Researcher: The binder covers a patch of helix, loop and strand on an ArsC family reductase from a Xanthomonadales bacterium.

Target: MKIFGIKNCDKIKKTILWCAQNQRMCYFHDYRVDGTDEELLNHFLKQHPLEELINKKSTTWRNLSDHEKSNLNKNLVINNPTLLIRPIVENNGEITIGFFPEKW

Starting nanobody: EVQLVESGGGLVQTGDSLRLSCAASGSISRIFDMAWFRQAPGKQRELVARVDLWGITSYADFAKVRFTISRDTAKQTVYLQMSSLRPEDTAVYYCAVNGRFTLYWGQGTQVTVSS

Folding the sequences together gives this model.
Amino acid sequence: MKIFGIKNCDKIKKTILWCAQNQRMCYFHDYRVDGTDEELLNHFLKQHPLEELINKKSTTWRNLSDHEKSNLNKNLVINNPTLLIRPIVENNGEITIGFFPEKW
Amino acid sequence: EVQLVESGGGLVQTGDSLRLSCAASGSISRIFDMAWFRQAPGKQRELVARVDLWGITSYADFAKVRFTISRDTAKQTVYLQMSSLRPEDTAVYYCAVNGRFTLYWGQGTQVTVSS
């Protein structure tokens, strides 16, 4: 099970604890430490459109200009990885956006 | 490529203790989970214990009281301290690590517990 997010996020802590409680082998990818690149985004985009990956409640989103919000693209996300929802979870090839343990 | 080398298995008597070791080497990206699995003859491989990079552990129900997993991150080594061994603990014990791209397995070490 692969977990994508930011180390200090409460939902990431919950997801890692869920992994341990359910005795799952897991890997945590931190968007800031392990990087956010085009390969990672293309991997998510195989199953989800870019708009579904965006945390619109984030300060990073709120600080974007109206032009940037209207022209959301991969490079904007690569340069601002805190735009990404956490957690994103990959289990058995299926990618879920957000904390949905019933799907894992 | 990642290589895992298990050691510390053997033939022991009921009630004895053993300490298993597994060292990871090779072209390693960051390893998050290190774990021990076991497989008895005619059974499916089952998790014994796991520990992540943050030190969070989990154990199978049969292992919670008698077994302790630990990790030396500097040596990329995981340990399994087994105590109060029983004949039903007889199995091949496998080390596993979860890297960025795939799960890696060791060759296994035999643990045999005689009555």

What does that surface offer?

Modeller: Numbering each chain sequentially, the target presents helical I16 and A20, a loop from Q23 to C26, strand residues Y27 and F28, and acidic D34. All structures and binding effects here are computed, not measured. Each candidate is compared with the reference, the best design so far.

Researcher: Take R30S with G99I. The binder's R30 hydrogen-bonds to the target's F28 backbone and salt-bridges to D34, while G99 grazes the target's Y27.

Modeller: The candidate ranks far worse, with no reliable pose. Serine cannot form that salt bridge, though isoleucine could also be responsible.

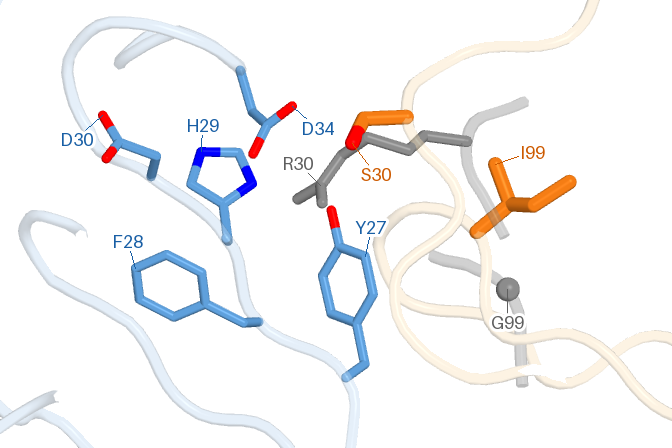
R30S and G99I near target Y27, F28 and D34, with old side chains gray, new ones orange and target residues blue. These views use one predicted model apiece and draw its polar contacts as dashes; the discussion ignores those that don't recur across predictions.

Researcher: What about D33W? In CDR1, D33 rests on the target's M25 and C26 and hydrogen-bonds to the C26 backbone.

Modeller: It is predicted to weaken binding sharply, and the placement becomes uncertain. Tryptophan is probably too bulky here.

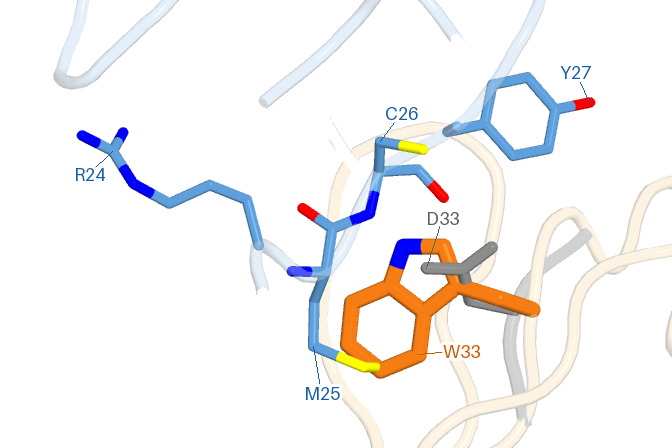
D33W laid onto the earlier pose, beside target M25 and C26.

Researcher: L103A shortens a CDR3 leucine lying against the target's M25.

Modeller: The ranking is essentially unchanged, so the reference stays. Alanine makes no lasting contact, and binder F32 and N98 stop packing on C26. Binder A96 now meets M25 and F101 meets L40, perhaps compensating.

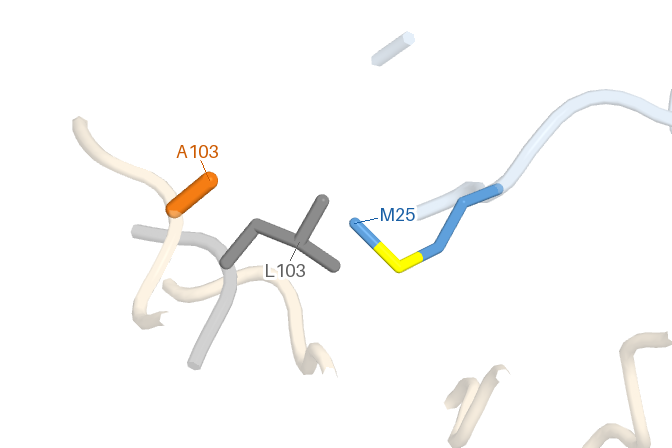
L103A beside target M25.

Researcher: Now D33I with F101L. D33 has its contacts with target M25 and C26, and F101 brushes the target's K2.

Modeller: This ranks better and becomes the reference. I33 keeps the packing without the hydrogen bond, and L101 has no steady partner. Binder R50 gains Q23, while F32 and N98 lose packing on C26. A modest hydrophobic residue plausibly suits these sulfur-containing neighbours, but neither mutation is isolated.

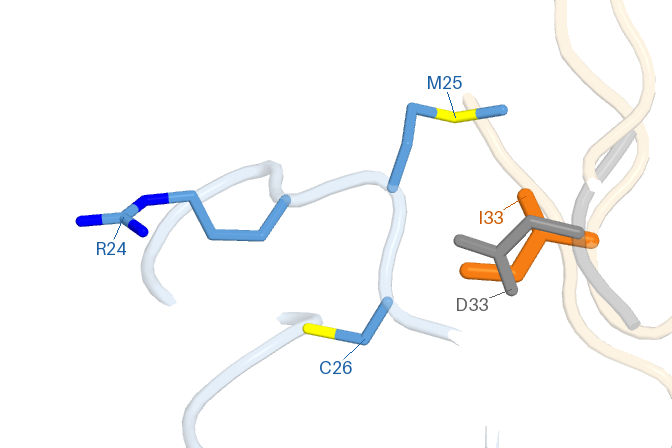
D33I beside target R24, M25 and C26.

Researcher: And R100G with T102N? R100 leans on the target's Y27, and T102 has no regular contact.

Modeller: The pair is predicted to strengthen binding and is carried forward. G100 only skims Y27 and N102 stays unengaged, but binder R30 gains a backbone hydrogen bond to Y27 and L101 packs on K2. Glycine may let the loops settle differently.

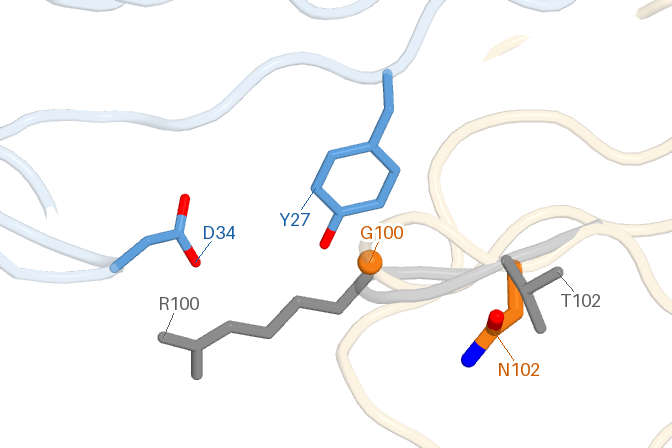
R100G and T102N with target Y27 and D34.

Researcher: Consider G100R with L103Q. G100 just reaches the target's Y27, and L103 now just reaches M25.

Modeller: That ranks worse. R100 packs on target H29 and D34, and Q103 grazes M25 and Y27. Binder F32 and R50 add contacts, but R30 loses its bond to Y27, which may matter more.

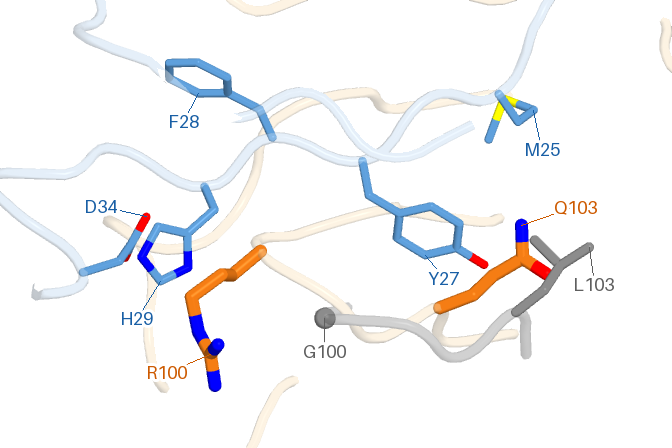
G100R and L103Q near target M25, Y27, H29 and D34.

Researcher: How about L53F with G99A? In CDR2, L53 has no consistent contact, and G99 skims the target's Y27.

Modeller: Predicted binding weakens. F53 packs on target K7, I16 and F28, and A99 holds no contact. Despite gains elsewhere, binder R30 loses its Y27 bond, and L47 and R50 leave Q23. The added ring may shift the binder.

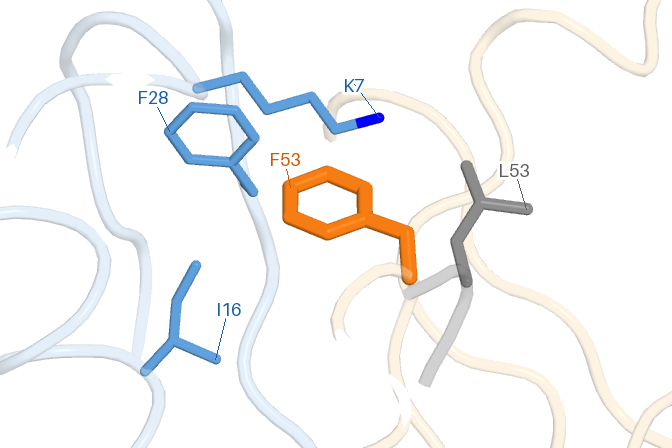
L53F beside target K7, I16 and F28.

Researcher: Suppose L53F comes with G100R, replacing the unengaged leucine and the glycine grazing target Y27.

Modeller: The candidate ranks far worse and has no dependable pose, so contacts cannot say which mutation is responsible.

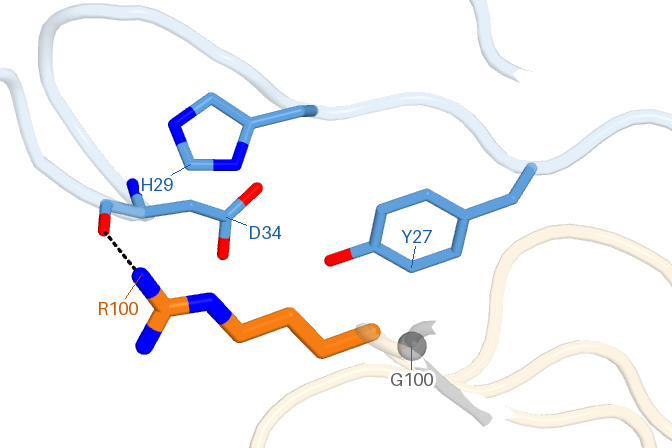
G100R near target Y27, H29 and D34.

Researcher: D52L with G99S? D52 lightly touches the target's I16, as G99 does Y27.

Modeller: Binding is predicted to weaken greatly, with no clear placement. Every replacement of G99 has accompanied a loss, hinting that CDR3 needs its flexibility, but each came with another mutation.

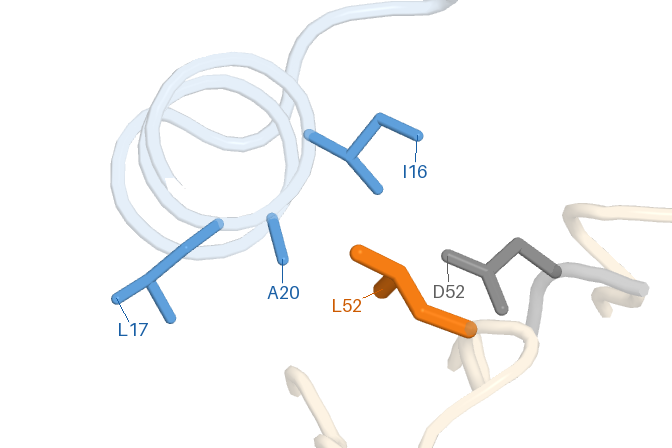
D52L near target I16, L17 and A20.

Researcher: What of R30K? R30 hydrogen-bonds to the target's Y27 and F28 and salt-bridges to D34.

Modeller: Lysine ranks better, giving a new reference. It keeps the F28 bond and the salt bridge, and trades the Y27 bond for packing on Y27 and D34. Its slimmer tip may fit more comfortably while preserving the charge.

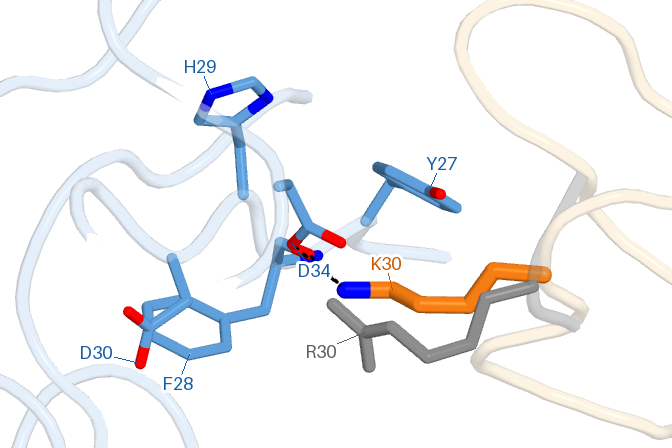
R30K beside target Y27, F28 and D34.

Researcher: Take R50Y with N98G. R50 packs on target A20 and Q23 and hydrogen-bonds to the R24 backbone. N98 bonds to the M25 and C26 backbone and rests on Y27.

Modeller: A large weakening of binding is predicted, without a credible pose. Both mutations replace side chains that hold the target's loop, and either could be costly.

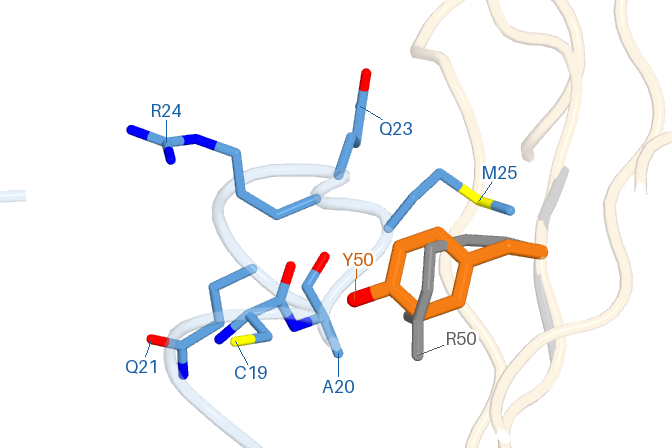
R50Y laid onto the earlier pose, near target A20, Q23 and R24.

Researcher: And G100R alone, at the glycine skimming the target's Y27?

Modeller: It ranks far worse. R100 packs on Y27 and D34, and binder F32 gains C26, but L101 loses K2. Arginine may distort CDR3 or compete for D34. This suggests glycine contributed to the earlier gain.

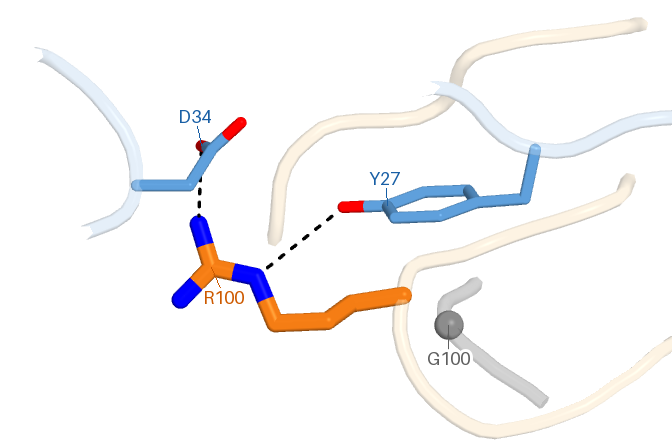
G100R beside target Y27 and D34.

Researcher: Now L53F with G100R on the K30 reference, where L53 is still unengaged and G100 brushes target Y27.

Modeller: This too ranks far worse, with an unresolved pose. Phenylalanine does not appear to offset the arginine.

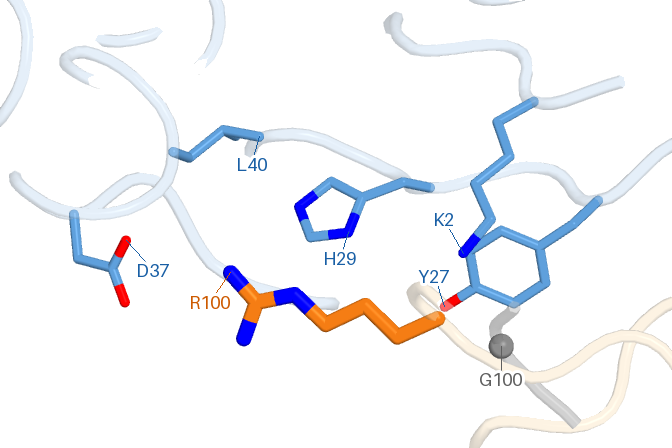
G100R with target K2, Y27, H29, D37 and L40.

Researcher: What about L103Q alone? The leucine makes only glancing contact with the target's M25.

Modeller: Predicted binding weakens steeply, although Q103 packs on target Y27. The contacts don't explain it. Alanine was tolerated in the starting design, so glutamine itself may be the difficulty.

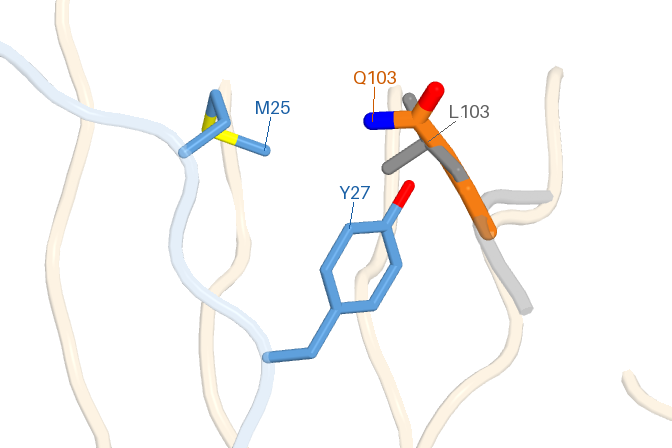
L103Q near target M25 and Y27, with the old binder laid onto the new pose.

Researcher: I28T with W54E? I28 has no stable contact, while W54 lies across the target's K7, I12, I16 and F28.

Modeller: The pair ranks far worse, and no trustworthy pose emerges. Putting a charge in place of a broad ring on this largely hydrophobic patch is the likelier cause, though it isn't isolated.

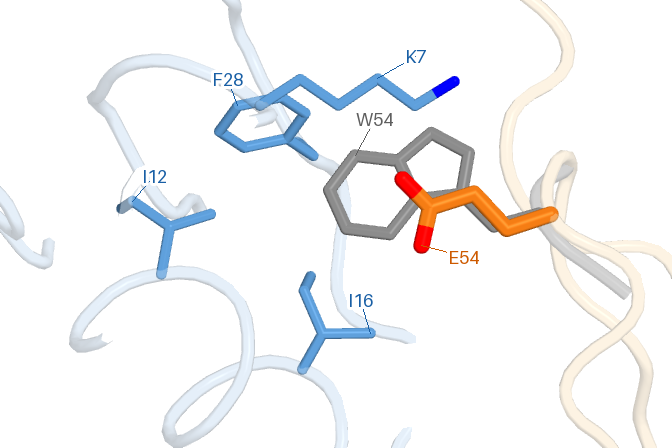
W54E laid onto the earlier pose, near target K7, I12, I16 and F28.

Researcher: And G100R with L103Q on the K30 reference? The old residues graze target Y27 and M25, respectively.

Modeller: Together they are predicted to weaken binding markedly and leave the placement uncertain, consistent with each one's effect alone.

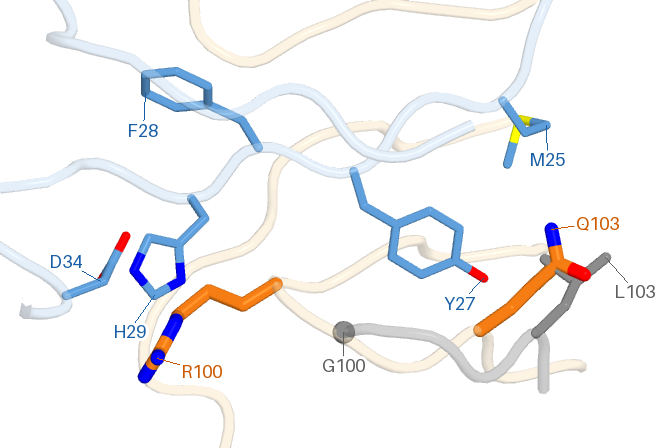
G100R and L103Q near target M25, Y27, H29 and D34.

Researcher: Which design comes out best?

Modeller: The one carrying R30K, D33I, R100G, F101L and T102N. It ranks far better than the start, with a confidently predicted interface.

Final sequence: EVQLVESGGGLVQTGDSLRLSCAASGSISKIFIMAWFRQAPGKQRELVARVDLWGITSYADFAKVRFTISRDTAKQTVYLQMSSLRPEDTAVYYCAVNGGLNLYWGQGTQVTVSS

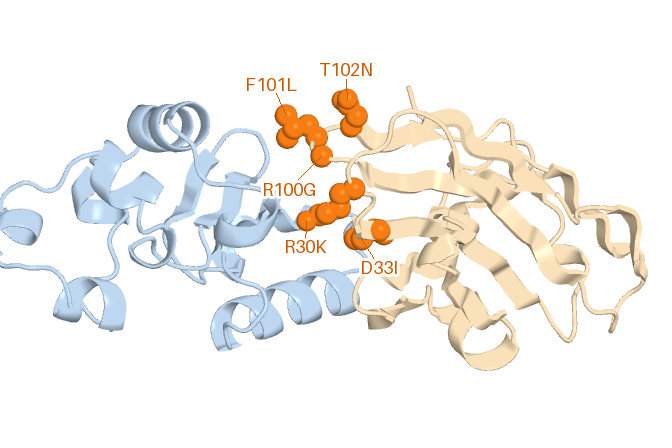
The final complex, target pale blue and binder pale orange, with side chains that differ from the start as orange spheres.

Researcher: So what does this target want from a binder?

Modeller: The predictions favor a positive charge at binder position 30, preferably lysine, facing target D34 and the F28 backbone. They favor a modest hydrophobic residue at 33, joining A35 and F37 against target M25, though isoleucine's gain came together with L101. The best design also keeps aromatic F32 and W54 over target I16 and F28, and hydrogen bonds from R50, S58, Y59 and N98 along the stretch from A20 to C26.

In CDR3 they favor glycine at 100 and, less certainly, at 99. The clearest things to avoid are tryptophan at 33, arginine at 100 and glutamine at 103. Phenylalanine at 53 is also suspect, and added contacts alone are no sign of stronger predicted binding.